User: A phenylalanine on one of the target's helices stands out in the site where this 65-residue minibinder sits. The target is a GNAT family N-acetyltransferase from the Terrabacteria group.

Target sequence: MELIVRKFNDLTVTELFEIYQLREAVFIVEQQCVYQDVDDYDRSAVHVFLKEDGMILAYLRVLPCNTKFDEVSLGRIIAKKRLCGLGSRIVAEGIKVARDYFGADTIVISAQKRASAFYEKQGFVPISDEYPEDEIPHIKMRLSRTES

Starting binder: GDVFFYAEGDGKYAKYYRLFKKDYKEAFKEFRKRYPKEPLSEESVRELIKLMRKTTKRILKKILN

Computed backbone of the complex, before any changes:
């Protein structure tokens, strides 16, 4: 299993195609809202994905500060299978990228409420009440460095 | 905002992913005939995005029928 970390401008056309194919397939099934997936933030993001046998098994993007949030953030988090460590692995890699590429002391996510327990196990803590995003309950969560 | 999704193994996602993969692969072949060279211009990237969205609309029609 290969970890790939790419700034947007370093993505090959094939990598961009594979990422968008995965993200659109996932959002059609989960949210039934196809065309909100691609936005301008992709151009400033670092794209992080795990690949095996020509297939992307897990993916996320890392956004710099002052884009979607004041803080550096993770988003578009996808793991192909549950209960095999892909989700925890890709989030751990995203945290490293946020720290290494953007110097992040604080990382935020807008997590689906049903996934909040998973993010709590990764060290994120809730910092908002529940709010709707695309009619799905979300909660903002924050990870800070262990020692400030 | 930030979205988290687990794609379930042999569930709903797995079935639709195979369908999406086929149709997107066909669309991508056609795109590469028109844009065979690397690196792609910003215009070519925009055209790829438009093509992906159009392909998604066509796949949704198949799923909803």
């Amino acid at each position: 299993m290969e970890l790939i970390v790419r700034k947007f401008n370093d993505l090959t056309v094939t990598e961009l195609f594979e990422i968008y194919q995965l993200r659109e397939a996932v959002f059609i099934v989960e949210q039934q809202c196809v065309y909100q997936d691609v936005d301008d933030y992709d151009r400033s993001a670092v794209h992080v994905f795990l690949k095996e046998d020509g297939m992307i098994l897990a993916y996320l993007r890392v956004l710099p500060c002052n884009t979607k949030f004041d803080e550096v953030s993770l988003g578009r988090i996808i793991a192909k299978k549950r209960l095999c460590g892909l989700g925890s692995r890709i989030v751990a890699e995203g945290i490293k990228v946020a720290r290494d590429y953007f110097g992040a002391d604080t990382i935020v996510i807008s997590a689906q409420k049903r996934a909040s327990a998973f993010y709590e196990k990764q060290g994120f803590v809730p910092i908002s009440d529940e709010y709707p995003e695309d009619e799905i309950p979300h909660i903002k969560m924050r990870l800070s460095r262990t020692e400030s | 905002g930030d979205v988290f999704f687990y794609a379930e193994g042999d569930g709903k996602y797995a079935k639709y992913y195979r369908l999406f993969k086929k149709d997107y692969k066909e669309a991508f072949k056609e795109f590469r005939k028109r844009y065979p060279k690397e690196p792609l211009s910003e215009e070519s990237v925009r055209e790829l995005i438009k093509l992906m969205r159009k392909t998604t609309k066509r796949i949704l029609k198949k799923i909803l029928n």

How is the interface laid out?

Model: That residue is the target's Phe17. The binder's two helices lie against it and the helical surface around it, while the binder's N-terminal loop reaches toward target residues Ile77 to Arg82. Every structure and binding outcome here is computed by a predictive model, not measured.

User: Taking the start as the working design, does Val45Asp with Arg53Val improve binding, or is it a liability?

Model: The pair is a predicted liability. In the binder's second helix, Val45 packs against target Phe8, and Arg53 hydrogen-bonds to the backbone of target Val38. The mutant cannot be placed reliably. A charge in a greasy contact or the loss of a hydrogen-bond donor could each be responsible.

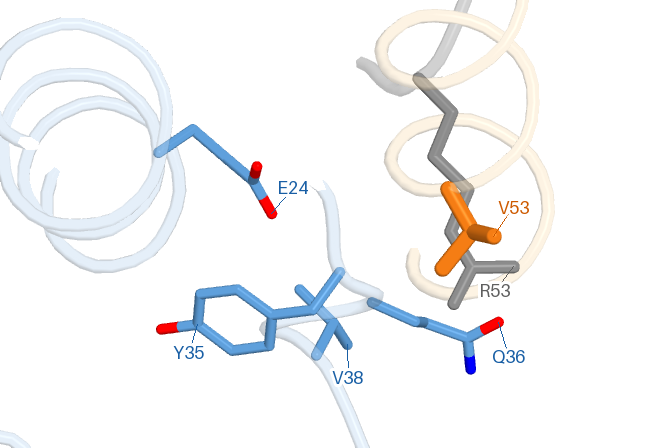
Arg53Val near target Glu24, Tyr35, Gln36 and Val38, with the old side chain gray, the new one orange and target residues blue. These views use one predicted model apiece and draw its polar contacts as dashes; a bond that most other predictions lack is treated as absent in the text.

User: Would you expect Lys12Phe with Glu38Asp to destabilise the complex?

Model: No, predicted stability stays about the same. Both are loop positions. Phe12 reaches target Val29, where lysine has no steady partner. Asp38 keeps the contact with target Val13, hydrogen-bonds to its backbone and also touches Thr12. These additions bring no clear gain, so neither substitution is kept.

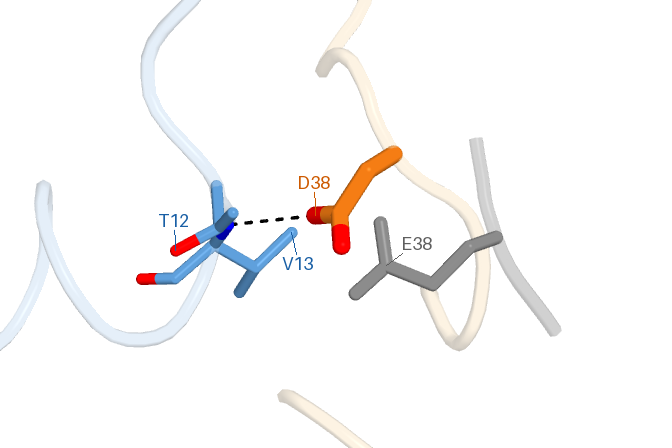
Glu38Asp beside target Thr12 and Val13.

User: How would Lys12Arg change engagement with the target?

Model: Modelled engagement is essentially unchanged. Arginine only grazes target Glu30. Binder Asp2 gains a salt bridge to target Arg76, but the N-terminal loop loses some packing. Position 12 seems too peripheral to matter much.

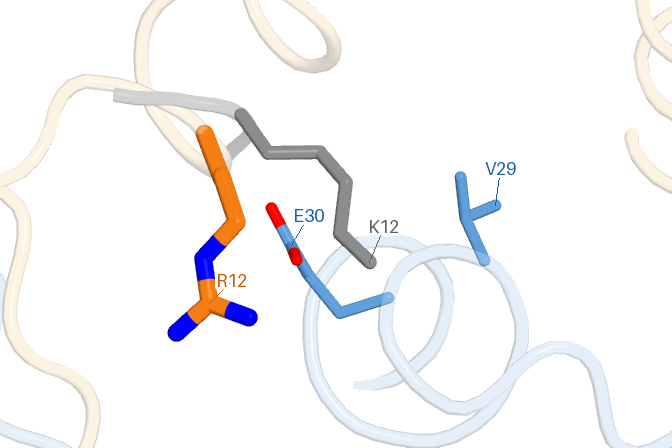
Lys12Arg near target Val29 and Glu30.

User: Is binding enhanced by Ile49Met?

Model: No, it is predicted to be essentially unaltered. From the second helix, either side chain packs against target Tyr20 and Val38, suggesting that this patch accepts both branched and unbranched hydrophobic residues.

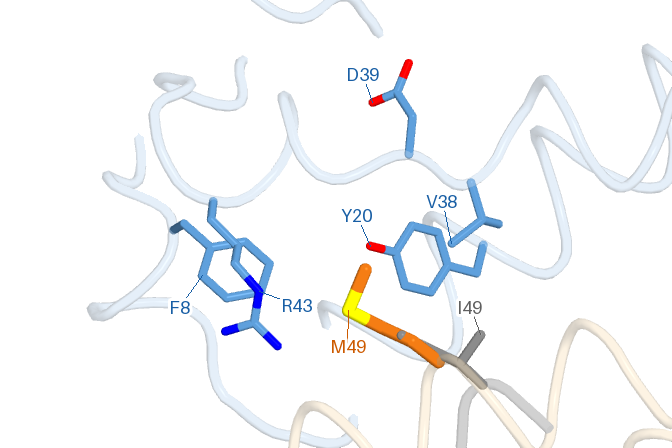
Ile49Met among target Phe8, Tyr20, Val38, Asp39 and Arg43.

User: Does Tyr6Gly help binding or hurt it?

Model: Neither; the prediction is neutral. The loop tyrosine rests on target Ala79 and Arg82. With glycine the pose shifts and a backbone hydrogen bond forms to target Lys80, perhaps making up for the missing ring.

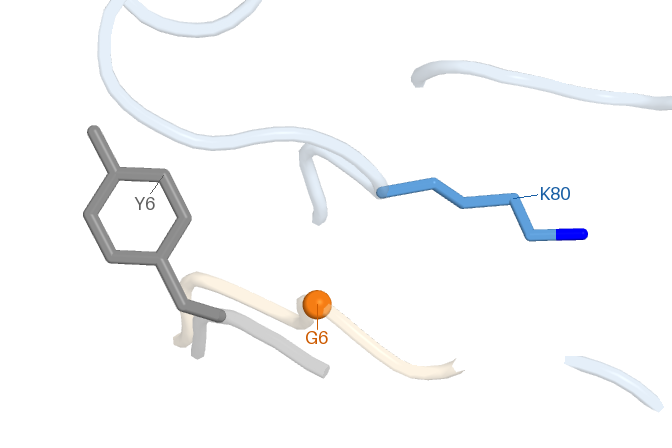
Tyr6Gly near target Lys80, with the old binder laid onto the new pose.

User: Would Phe20Met destabilise the complex?

Model: No, its stability likely stays the same. Phe20, in the first helix, packs against target Ala25 and Ile28, whereas methionine finds no lasting contact. The binder repositions and its Glu8 forms a salt bridge with target Lys80, which may compensate.

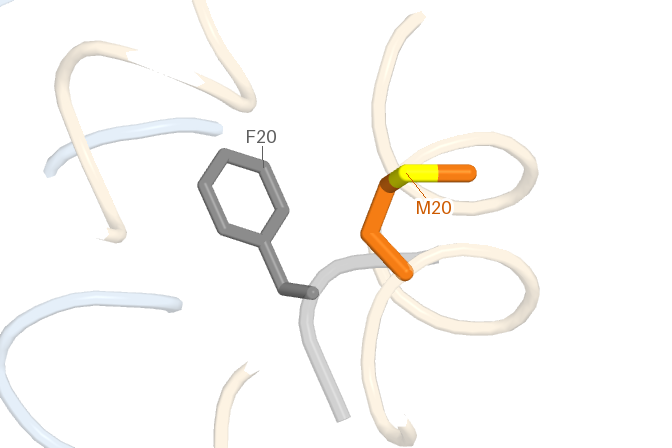
Phe20Met, with the old binder laid onto the new pose and no target residue close enough to draw.

User: What would Glu8Asp do to engagement?

Model: The model leaves it about the same. The shorter loop residue gives up a salt bridge to target Arg82 and makes a backbone hydrogen bond with Lys80, so that bridge appears dispensable. The start remains the working design.

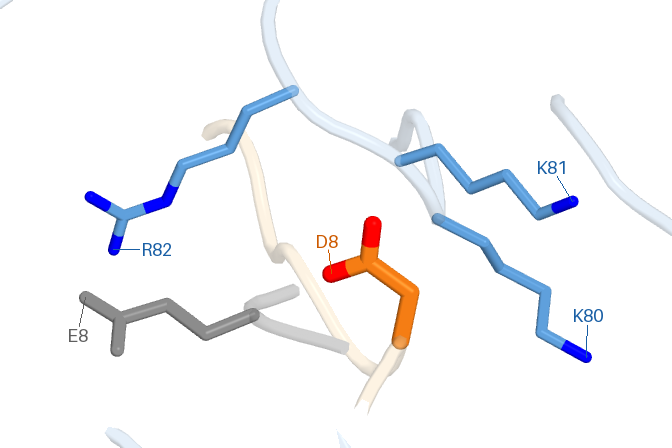
Glu8Asp near target Lys80, Lys81 and Arg82, with the old binder laid onto the new pose.

User: Does the Leu51Met mutant show enhanced binding?

Model: Yes, predicted binding is enhanced. Leu51, in the second helix, has no steady target contact, but methionine packs against target Phe17. Its longer, flexible chain probably lets it reach the ring, and thioethers sit well against aromatics. N-terminal loop contacts also rearrange. This mutant becomes the working design.

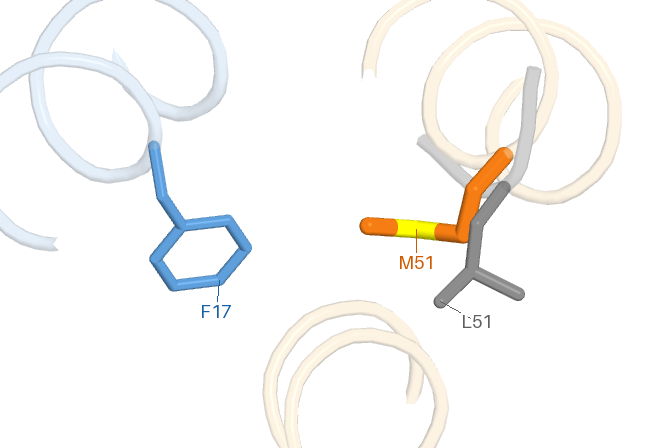
Leu51Met beside target Phe17.

User: Is Tyr24Ser an improvement or a liability?

Model: It improves predicted binding. In the first helix, tyrosine packs against target Phe17, Gln21 and Glu24. Serine still touches Phe17 and hydrogen-bonds to Gln21, while binder Phe20 now packs against Gln21 too. A small polar group may let the helices settle together better. Ser24 joins Met51 in the working design.

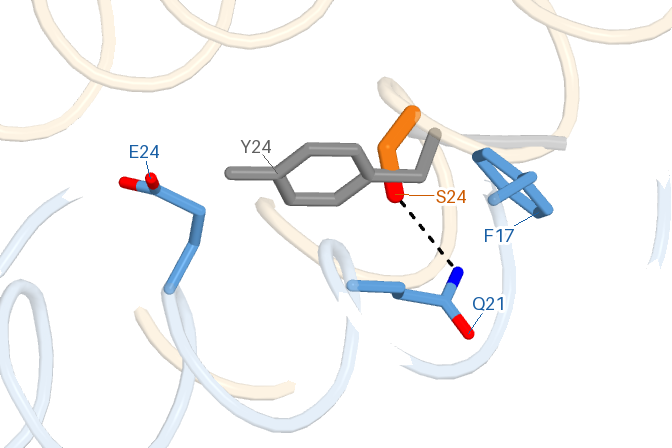
Tyr24Ser beside target Phe17, Gln21 and Glu24.

User: Would you expect Val3Ile with Phe20Met to destabilise the complex?

Model: Yes, the complex is likely destabilised. Val3 only brushes target Ile77 and Ala79, while Ile3 packs against Ile77, Phe118 and Tyr119. However, Met20 keeps only target Gln21, losing the ring's contacts with Glu24, Ala25 and Val29. That loss may outweigh the gain, but Phe20Met is neutral in the starting design, so the cause is uncertain.

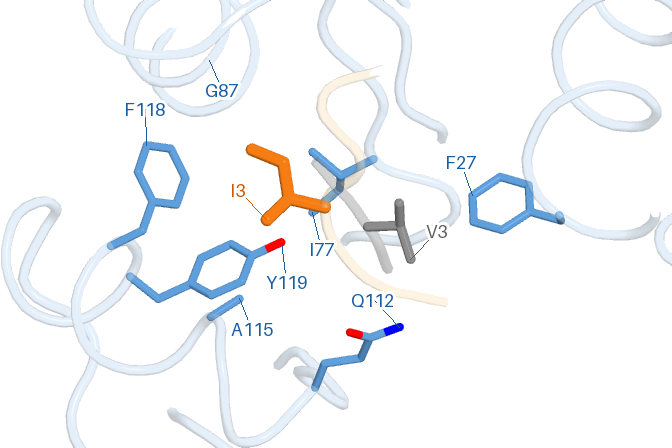
Val3Ile near target Phe27, Ile77, Phe118 and Tyr119.

User: How would Met51Phe change engagement?

Model: It sharply weakens predicted engagement. The contact with target Phe17 disappears, and binder Leu40 loses target Leu11. Since leucine also misses Phe17, hydrophobicity alone seems insufficient here, and a rigid ring probably cannot fit where slender methionine does. Met51 stays.

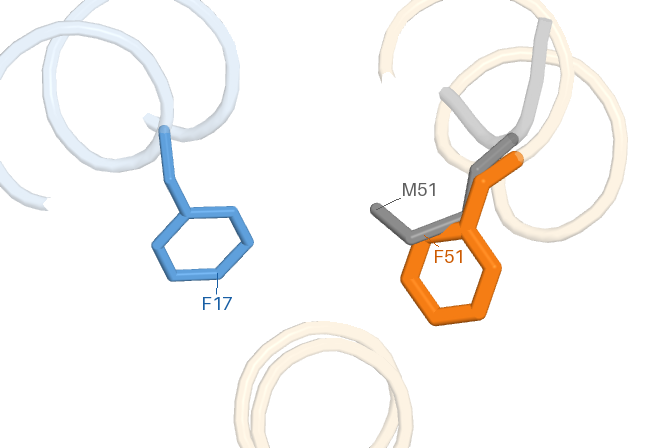
Met51Phe near target Phe17.

User: Is binding enhanced by Asp2Asn with Tyr16Arg?

Model: Yes, the prediction is for stronger binding. Asp2 only skims the target, whereas uncharged Asn2 makes a backbone hydrogen bond with target Ile77. In the first helix, Tyr16 grazes target Val29, and Arg16 grazes Ile28 and Val29. Elsewhere, binder Tyr13 gains packing on Val29, Phe20 moves from Val29 to Ile28, and Glu38 gains a backbone hydrogen bond with target Val13. Neither substitution can be credited alone, and both enter the working design.

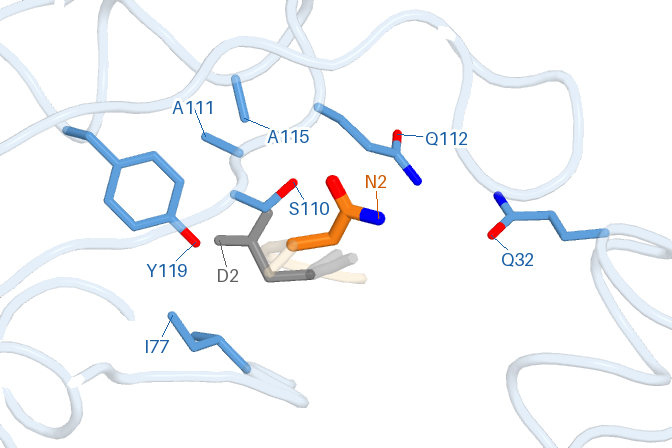
Asp2Asn near target Ile77, Ser110, Gln112 and Tyr119.

User: Does Phe4Gln improve binding, or is it a liability?

Model: It is a liability in the model. The loop's Phe4 packs against target Val26, Glu30 and Ile78, while glutamine makes only glancing contacts, probably being too polar to replace the ring. Far away, binder Glu38 loses its hydrogen bonds to target Val13 and Thr14.

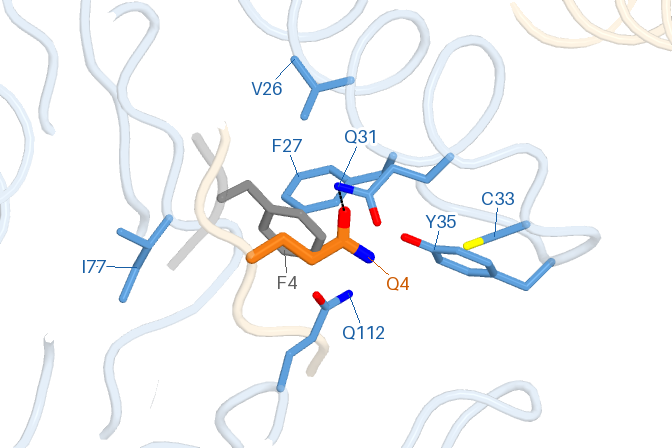
Phe4Gln near target Val26, Phe27, Gln31 and Ile77, with the old binder laid onto the new pose.

User: Would Val3Leu make the complex less stable?

Model: Yes, it likely would. Valine packs against target Ile77, but leucine only brushes Ile77 and Gln112, and those Glu38 hydrogen bonds go again. Valine's compact shape may suit this loop better, which would also fit the result for the Ile3 mutant.

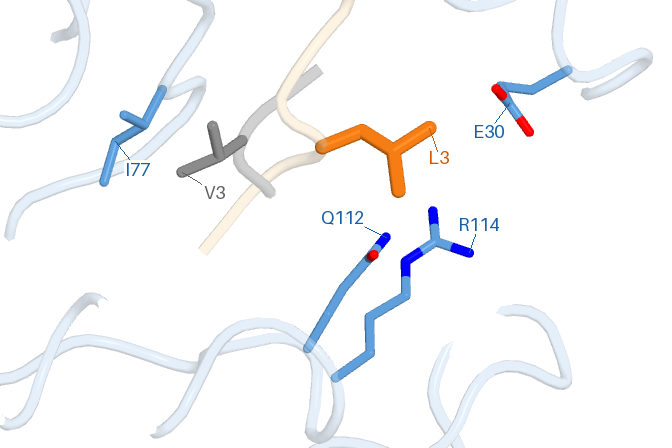
Val3Leu near target Glu30, Ile77, Gln112 and Arg114, with the old binder laid onto the new pose.

User: How would Phe4Gln with Lys25Glu affect engagement?

Model: Computed engagement weakens. Gln4 now packs against target Val26 and Phe27 and makes a backbone hydrogen bond with Ile77, but lacks the ring's Glu30 and Ile78 contacts. In the first helix, Glu25 packs against target Phe17, which lysine only grazes. Phe4Gln is unfavorable alone, and Glu25 does not rescue it.

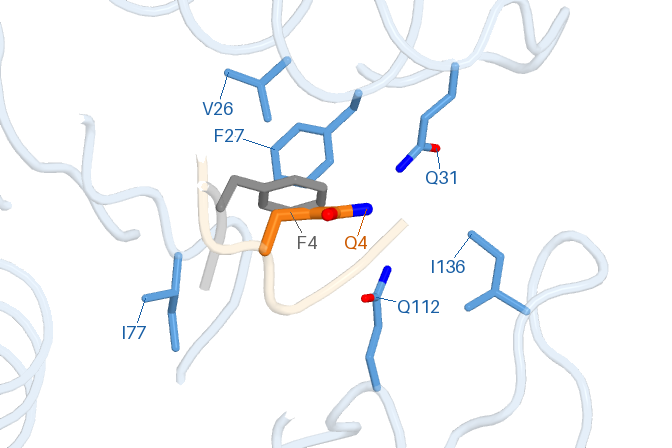
Phe4Gln near target Val26, Phe27, Ile77 and Gln112, with the old binder laid onto the new pose.

User: Does Phe20Tyr with Leu64Asn enhance binding?

Model: No, predicted binding is diminished. Tyr20 keeps the ring's contacts with target Gln21, Glu24, Ala25 and Ile28, and position 64, at the end of the second helix, has no steady partner either way. The local contacts do not explain the drop, though binder Glu38 again loses its hydrogen bonds.

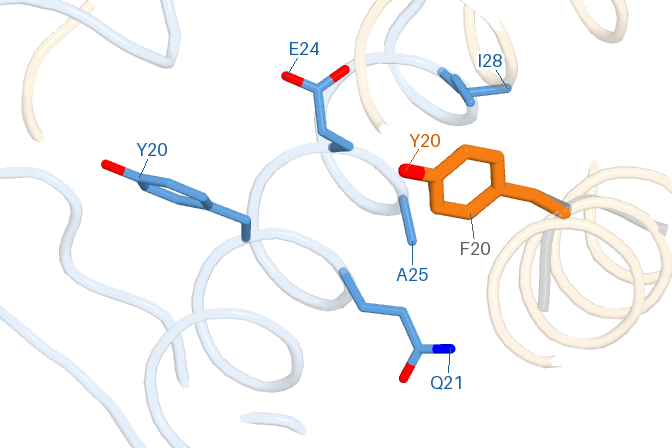
Phe20Tyr among target Tyr20, Gln21, Glu24, Ala25 and Ile28.

User: Is Phe5Leu with Met52Val a help or a liability?

Model: It is expected to be a liability. Loop position 5 trades target Arg82 for Phe118. In the second helix, Met52 spans target Phe17 and Tyr20, while the shorter valine touches Tyr20 and Glu24. Losing Phe17 is a plausible cost, but the substitutions cannot be separated, and the Glu38 hydrogen bonds are also lost.

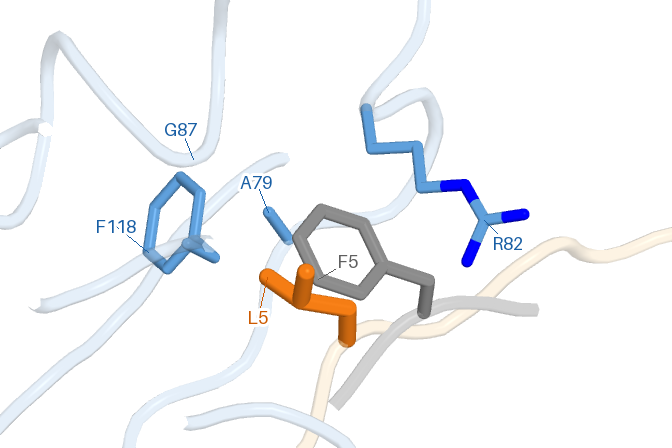
Phe5Leu near target Ala79, Arg82 and Phe118, with the old binder laid onto the new pose.

User: Which design comes out best overall?

Model: The working design carrying Asp2Asn, Tyr16Arg, Tyr24Ser and Leu51Met. It is predicted to bind far better than the start, with a confidently modelled interface.

Final binder: GNVFFYAEGDGKYAKRYRLFKKDSKEAFKEFRKRYPKEPLSEESVRELIKMMRKTTKRILKKILN

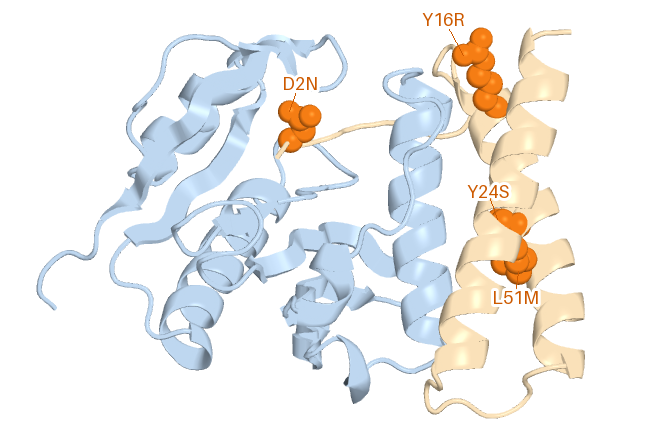
The final complex, with the target pale blue, the binder pale orange and the side chains that differ from the start as orange spheres.

User: What does this target want from a binder?

Model: The predictions favor hydrophobic cover around target Phe17, supplied by binder Phe28, Leu48, Met51 and Met52, with a small Ser24 hydrogen-bonding to target Gln21. Binder Leu40 and Val45 cover target Phe8, while Phe20 and Leu60 pack against target Ile28. Among the polar contacts, binder Glu38 hydrogen-bonds to target Val13 and Thr14, Glu42 pairs with target Arg43, and Thr56 bonds to target Glu24.

In the N-terminal loop, they favor a compact Val3 against target Ile77 and an aromatic Phe4 against Val26 and Ile78. Asn2 is favored too, though only as tested alongside Arg16. Positions 6, 8, 12 and 49 look tolerant in the starting design.

The clearest things to avoid are phenylalanine at 51, glutamine at 4 and leucine at 3. Substitutions at 20, 45, 52 and 53 call for caution, although their predicted costs appear only in combination with other changes.